The surface this binder covers is a largely nonpolar stretch of helices and connecting loops, with exposed backbone and a couple of acidic side chains. It belongs to DdrOP3, an HTH-type transcriptional regulator from the Terrabacteria group.

The target sequence: MDERAKQILGRRVEETRKALGISKVDFCVAAGISRPYLDRIEDGTANFTLKVLFKIAPALGMTVSELLEGIE

The starting design, an 83-residue minibinder: SRSRRPVSRRTRRRFVRKVRRFIRALRRAGDRLGRIFARNAELQLRRVEALGGRLTRADFRGYLEAFRLLQEAARDARRRLAA

A model of the two together, with the target as the first chain:
């Protein structure tokens, strides 16, 4: 995943989480990921695996396909 | 996925009932973990219901997977608290 894709996805995760009113603590619980990893995701510096995307999308109420819309 | 065929109303309604049952069980727990996961399940339910009869087979497979993973996450979170 290239640098721009990571940045776009990270902003999308953060913006969607915030729009839904979900704290980072609660989001990490729901997604089953660590707080430092969520921080890297939202900062656009995390390397995404398919496994992690399948954890994040449900915690946002989305499918992986919806989460990745428009990202190449 | 290019599968644009809609899923049947019966299949969609059966899924909705499963998600609602899960939400009720989470709320009966009465704790913070229950509230967190009930909220996430409600978000998934809301998206499925908004699509209604336009829910394609591809979308539905995605929501089935998302729901299964959410249930697994809830069980994992409960185990971490019990430890």
């Amino acid at each position: 995943m290239d640098e721009r894709a990571k940045q776009i996805l990270g902003r999308r995760v953060e913006e969607t989480r915030k729009a839904l009113g979900i704290s980072k603590v609660d989001f990490c619980v729901a997604a089953g990921i660590s707080r430092p990893y969520l921080d890297r995701i939202e900062d656009g510096t995390a390397n995404f695996t398919l496994k992690v995307l399948f954890k994040i999308a449900p915690a946002l109420g989305m499918t992986v396909s919806e989460l990745l819309e428009g990202i190449e | 996925s290019r599968s644009r065929r809609p899923v049947s109303r019966r299949t969609r309604r059966r899924f909705v009932r499963k998600v609602r049952r899960f939400i009720r069980a989470l709320r009966r727990a009465g704790d913070r973990l229950g509230r967190i996961f009930a909220r996430n399940a409600e978000l998934q339910l809301r998206r499925v219901e908004a699509l209604g009869g336009r829910l394609t087979r591809a979308d539905f497979r995605g929501y089935l997977e998302a729901f299964r993973l959410l249930q697994e996450a809830a069980r994992d979170a409960r185990r971490r608290l019990a430890a």

The binder's second helix lies against target Leu20, Asp26, Val29, Ala30 and the segment from Pro58 to Met62. Its third helix meets target Phe54, Pro58, Thr63 and Glu66. Every structure and effect described here is computed, not measured. Each step modifies the best design so far, and only improvements are carried forward.

The first step is R47M, replacing a second-helix arginine that hydrogen-bonds to the backbone of target Gly61 and rests against Met62. My guess from the prediction is that it greatly weakens binding. The variant has no reliable bound arrangement, so the cause is uncertain, though methionine cannot donate that hydrogen bond.

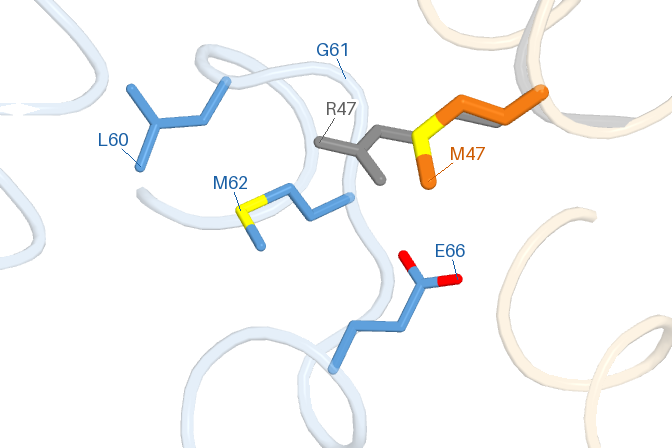
R47M laid onto the earlier design's pose, with the old side chain gray, the new one orange, and target Leu60, Gly61, Met62 and Glu66 blue. Only one of the repeated predictions is pictured each time, with dashes for its possible hydrogen bonds; a bond that most other predictions lack is treated as absent in the text.

D59L changes a third-helix aspartate that only grazes target Thr63. I'd flag it as probably looser than the best design so far, going by the prediction. The model cannot place this variant with confidence, and so marginal a contact does little to explain the loss.

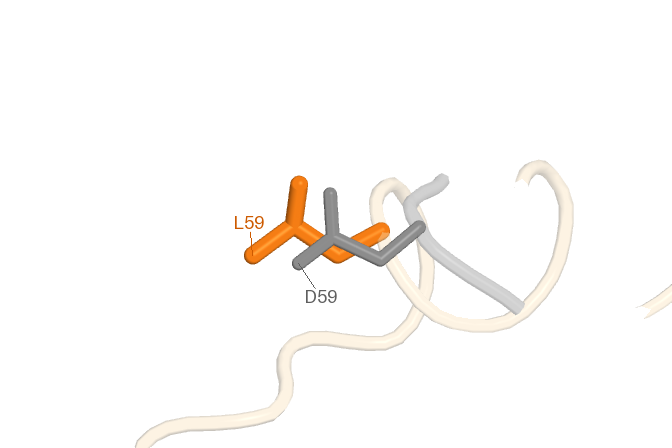
D59L, with no target residue close enough to draw.

R32A and R39H come together. Binder Arg32 forms a salt bridge with target Asp26, while Arg39 hydrogen-bonds to the backbone of target Leu20. Set against the best design so far, this variant is a weaker predicted binder. Its position on the target is unresolved, and losing either arginine could be responsible.

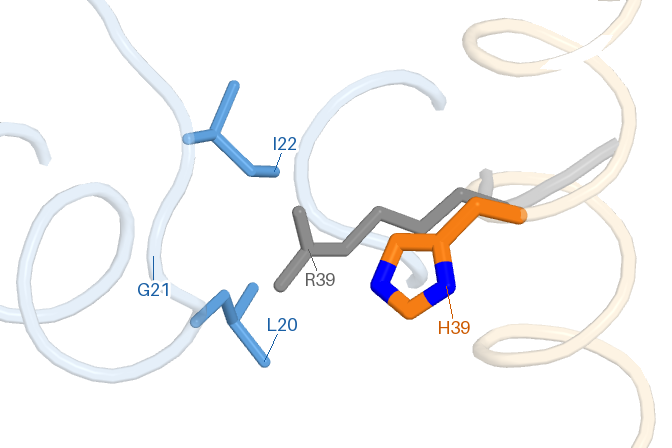
R39H laid onto the earlier design's pose, beside target Leu20, Gly21 and Ile22.

N40I replaces a second-helix asparagine that sits against target Ala59. The computed effect on binding is strongly favorable, and the change is kept. Ile40 still touches Ala59 and also reaches target Ile22. Elsewhere, binder Tyr63 settles against target Glu66, while binder Ile36 and Phe37 let go of Val29. A branched hydrocarbon probably suits this nonpolar patch better than an amide, which needs hydrogen-bond partners once it leaves water.

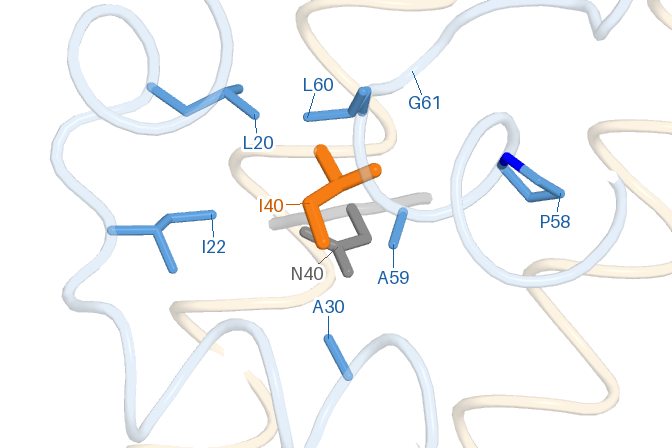
N40I among target residues including Leu20, Ile22, Ala30 and Ala59.

L69D alters a third-helix leucine lying against target Phe54 and Pro58. I expect from the model that it weakens binding substantially. Asp69 keeps Pro58 but loses Phe54. Binder Arg39 also loses its bond to target Leu20, and binder Tyr63 its packing against Thr63 and Glu66. A short, charged side chain is likely a poor partner for these nonpolar rings.

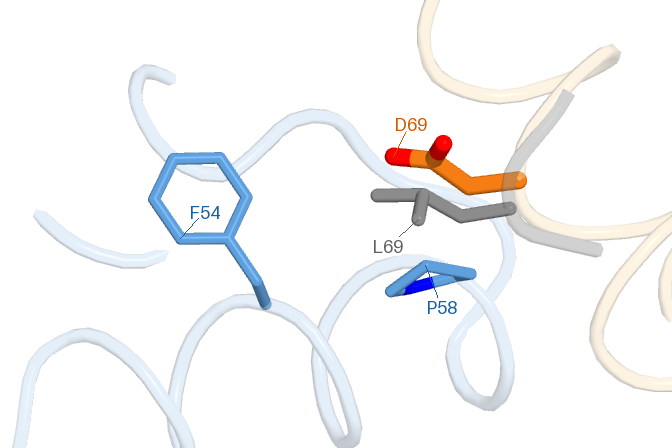
L69D next to target Phe54 and Pro58.

I36F puts an aromatic ring in place of a second-helix isoleucine that touches target Asp26. The prediction flags it as much looser than the best design so far. Phe36 touches both Asp26 and target Ile22, but binder Arg39 loses a hydrogen bond to the backbone of target Gly21. The ring may crowd its neighbor one helical turn away.

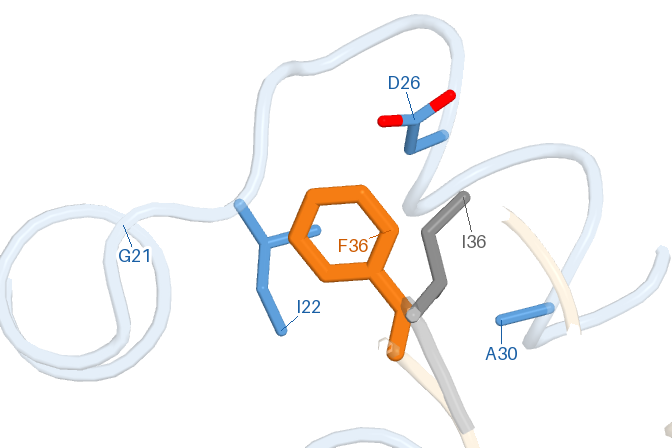
I36F with target Gly21, Ile22, Asp26 and Ala30.

R32F changes the binder arginine paired with target Asp26, this time alone. Compared with the best design so far, the variant is predicted to be a far weaker binder. Phe32 lies against Asp26 but offers no opposite charge, which suggests that the salt bridge matters more than simply covering the aspartate.

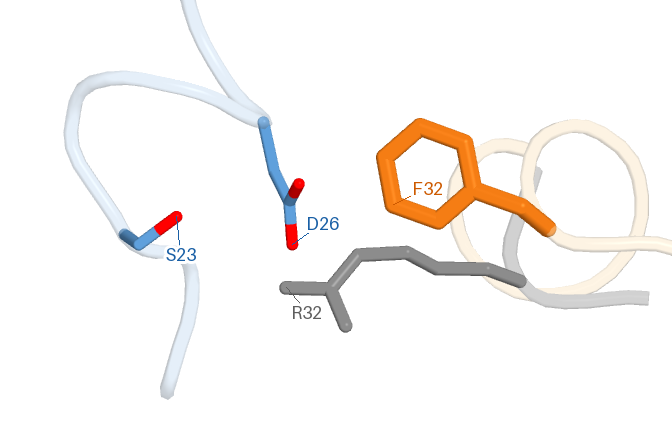
R32F near target Ser23 and Asp26.

A66S adds a hydroxyl to a third-helix alanine that just brushes target Pro58 and Met62. The call on predicted binding is favorable, so it joins N40I. Ser66 hydrogen-bonds to the backbone of Met62, and binder Leu70 comes against Pro58, although binder Arg39 loses its bond to target Leu20. Serine seems small enough to fit here while giving the target's backbone a polar partner.

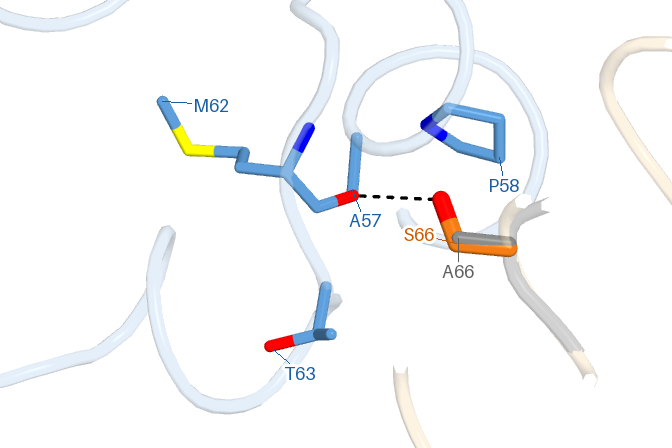
A66S with target Ala57, Pro58, Met62 and Thr63.

S66M swaps that serine, with its bond to target Met62, for a long nonpolar side chain. My reading of the prediction is that binding weakens sharply. Met66 touches target Gly61, Met62 and Thr63, and binder Arg47 gains a salt bridge to target Glu66. However, the backbone bond is gone, as is the packing of binder Leu70 on Pro58 and Tyr63 on Glu66. The extra bulk may prop the helix away from the target.

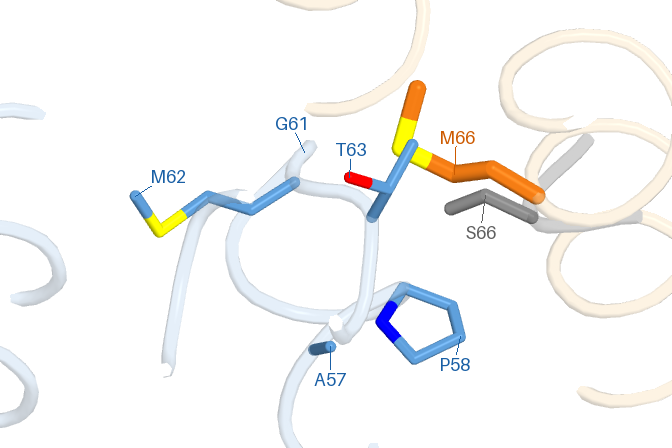
S66M with target Ala57, Pro58, Gly61, Met62 and Thr63.

E65N and S66L change neighbors on the binder: Glu65 now only skims target Phe54, and Ser66 bonds to target Met62. The pair is flagged as much looser in the model. Asn65 stays marginal, while Leu66 contacts target Pro58 and Gly61 through Thr63 without the hydrogen bond. Binder Tyr63 and Leu70 lose the same packing as with methionine, pointing toward bulk at position 66, though E65N may contribute.

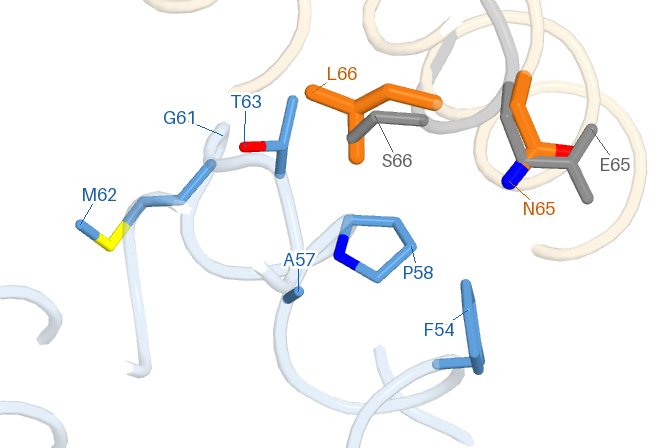
S66L and E65N with target residues including Phe54, Pro58, Met62 and Thr63.

Y63N and E65R come next. Binder Tyr63 lies against target Thr63 and Glu66 and hydrogen-bonds to the latter, while binder Glu65 hardly reaches Phe54. Against the best design so far, this variant is a stronger predicted binder, and both changes are kept. Asn63 retains only Thr63, and Arg65 rests on Phe54. Binder Ile40 gains target Leu20 and Ser66 gains Pro58, while binder Arg47 loses its bond to Gly61. Arginine's flat, positive tip often pairs well with aromatic rings, but the credit cannot be assigned to either change alone.

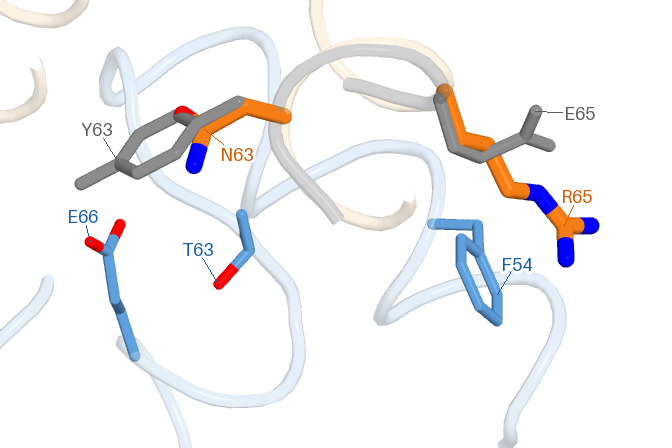
Y63N and E65R with target Phe54, Thr63 and Glu66.

I40M and L70M replace binder Ile40, nestled against target Leu20, Ile22 and Ala59, and binder Leu70, which touches Pro58. The computed verdict on binding is strongly unfavorable. Met40 trades Leu20 for target Ala30, and Met70 keeps Pro58. Flexible methionines may fit less snugly than the branched residues, at either position or both.

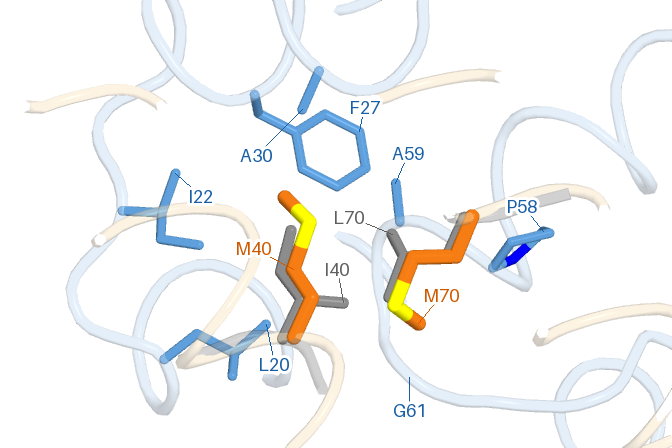
I40M and L70M with target residues including Leu20, Ile22, Ala30, Pro58 and Ala59.

F37Y and S66D alter binder Phe37, which touches target Ala30, and Ser66, which meets target Pro58 and the Met62 backbone. My guess, following the model, is that binding becomes much weaker. No dependable pose emerges. Aspartate cannot donate a hydrogen bond as serine does, and tyrosine's hydroxyl may lack a partner, but neither explanation is tested separately.

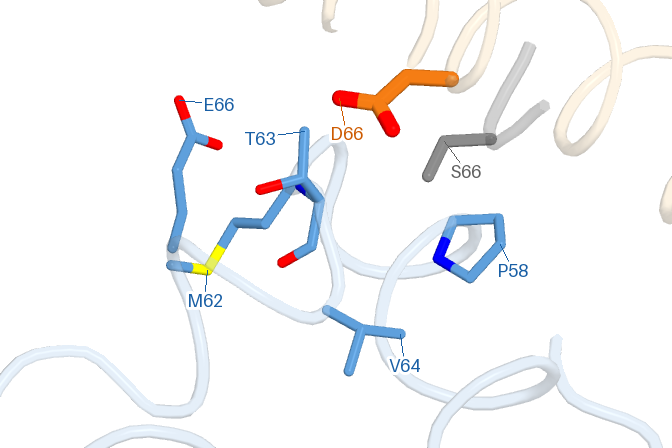
S66D with target Pro58, Met62, Thr63, Val64 and Glu66.

N63Q lengthens the binder asparagine that touches target Thr63. I'd flag its predicted binding as probably indistinguishable from the best design so far, so Asn63 stays. Gln63 keeps Thr63 and hydrogen-bonds to target Glu66, while binder Ser66 shifts its packing from Pro58 to Thr63 and Ile40 loses Leu20. The gains and losses may cancel, or the new bond may be worth little.

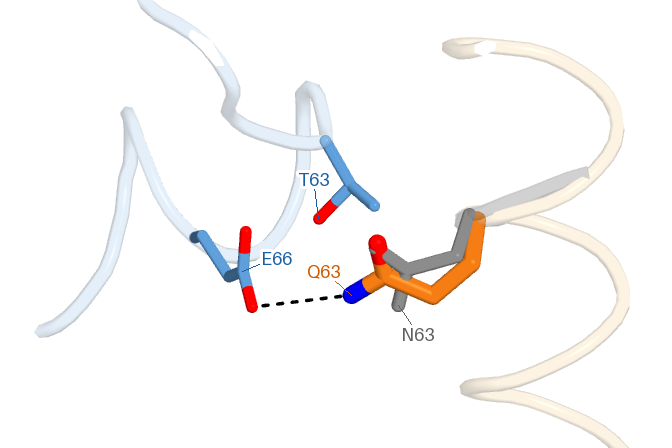
N63Q beside target Thr63 and Glu66.

R47S and L69V shorten binder Arg47, which leans on target Met62, and Leu69, which spans target Phe54 and Pro58. Next to the best design so far, the variant is a much weaker binder in the prediction. Ser47 hydrogen-bonds to target Glu66 but leaves Met62, and Val69 misses Phe54. Binder Arg39 regains its bond to Leu20, but Ile40, Leu70 and Arg80 lose their holds on target Leu20, Pro58 and Val29, respectively. Lost reach at either changed position is a plausible cause.

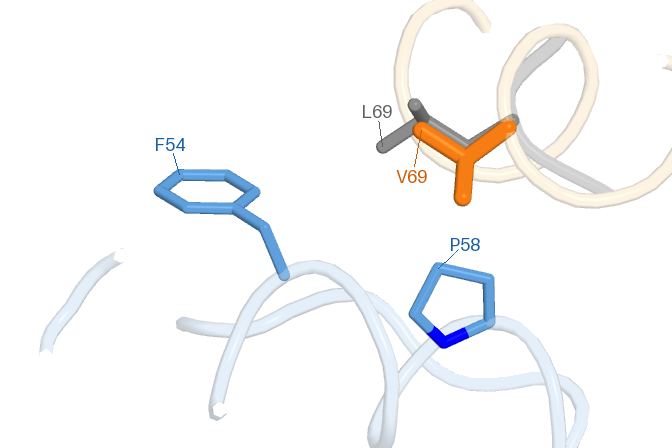
L69V next to target Phe54 and Pro58.

R80M replaces an arginine near the end of the third helix that hydrogen-bonds to the backbone of target Val29. The call on computed binding is neutral, and Arg80 stays. Met80 makes no lasting contact with the target, and binder Ile40 loses Leu20, so neither that packing nor the arginine's bond appears essential.

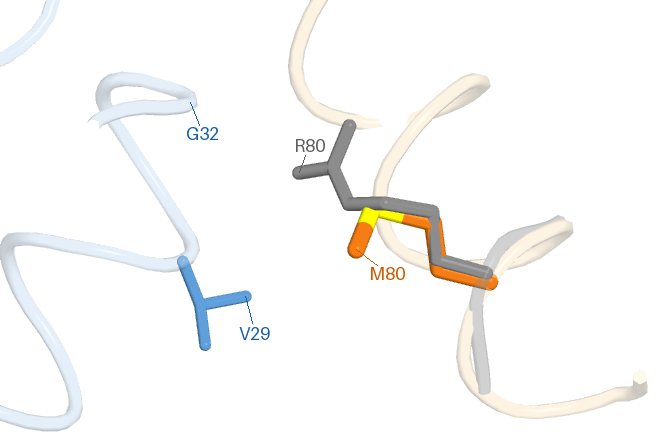
R80M near target Val29 and Gly32.

S66F and L69Y introduce rings at binder Ser66, beside target Pro58 and Met62, and Leu69, against target Phe54 and Pro58. I expect, on the model's evidence, a large loss of binding. The variant cannot be placed reliably. Crowding at position 66 would fit the methionine and leucine results, though the tyrosine could also matter.

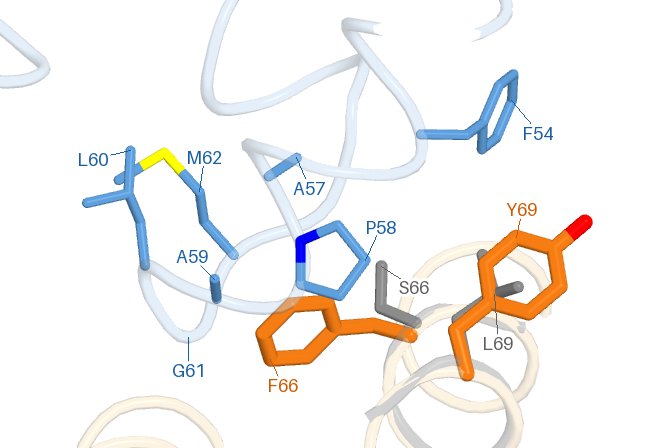
S66F and L69Y laid onto the earlier design's pose, with target Phe54 and Ala57 through Met62.

R39V and I40H change binder Arg39, bonded to the backbone of target Gly21, and Ile40, in the patch formed by target Leu20, Ile22 and Ala59. The prediction flags this pair as far looser than the best design so far. There is no trustworthy pose to inspect. Valine's side chain cannot hydrogen-bond and histidine brings polarity to a nonpolar spot, so either could be at fault.

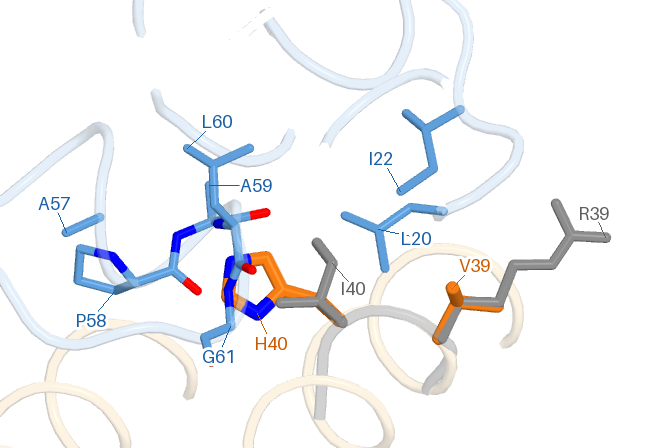
I40H and R39V laid onto the earlier design's pose, with target residues including Leu20, Ile22 and Ala59.

S3L changes a loop serine near the binder's N-terminus that has no persistent contact with the target. Set against the best design so far, it is predicted to bind about equally well, and it is not kept. Leu3 finds no steady partner either, which probably explains the result, and binder Ile40 again loses target Leu20 at no apparent cost.

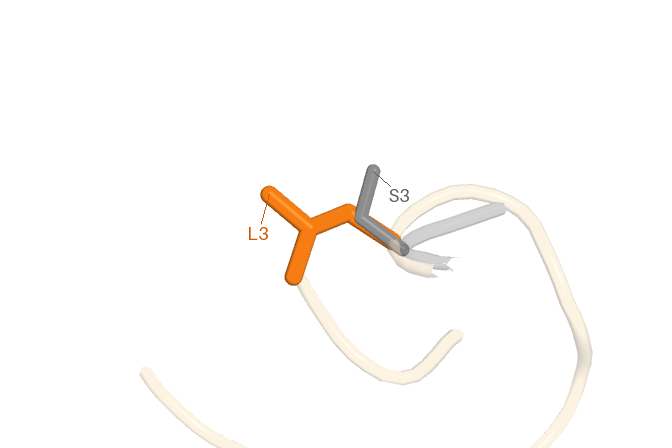
S3L, with no target residue near enough to draw.

The best design overall carries N40I, Y63N, E65R and A66S. It has a confidently modelled interface and is predicted to bind far better than the starting design.

Its sequence: SRSRRPVSRRTRRRFVRKVRRFIRALRRAGDRLGRIFARIAELQLRRVEALGGRLTRADFRGNLRSFRLLQEAARDARRRLAA

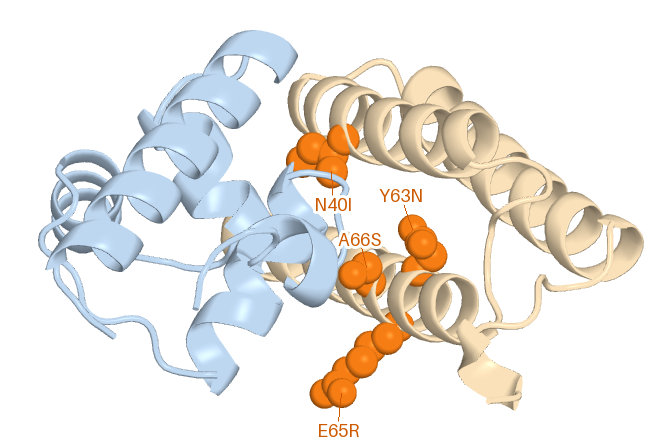
The whole final complex, with the target pale blue, the binder pale orange, and side chains that differ from the start as orange spheres.

On the binder's second helix, the predictions favor a branched nonpolar residue at position 40, with isoleucine against target Ile22 and Ala59. They favor arginine at 32 to pair with target Asp26, isoleucine over a larger ring at 36, and arginine over methionine at 47, beside target Met62. Binder Phe37 on target Ala30 and Arg39 on the Gly21 backbone look worth keeping, although they were only changed in combination.

On the third helix, the predictions favor a small hydrogen-bonding side chain at 66, where serine meets the backbone of target Met62, and a leucine at 69 to span target Phe54 and Pro58. Binder Asn63 and Arg65 are favored as a pair, and Leu70 adds packing on Pro58, while positions 3 and 80 tolerate the substitutions tried. The things to avoid are bulk at 36 or 66, a negative charge at 69, and loss of the positive charge at 32. Touching more of this target does not by itself improve predicted binding, especially when a larger side chain costs a backbone hydrogen bond.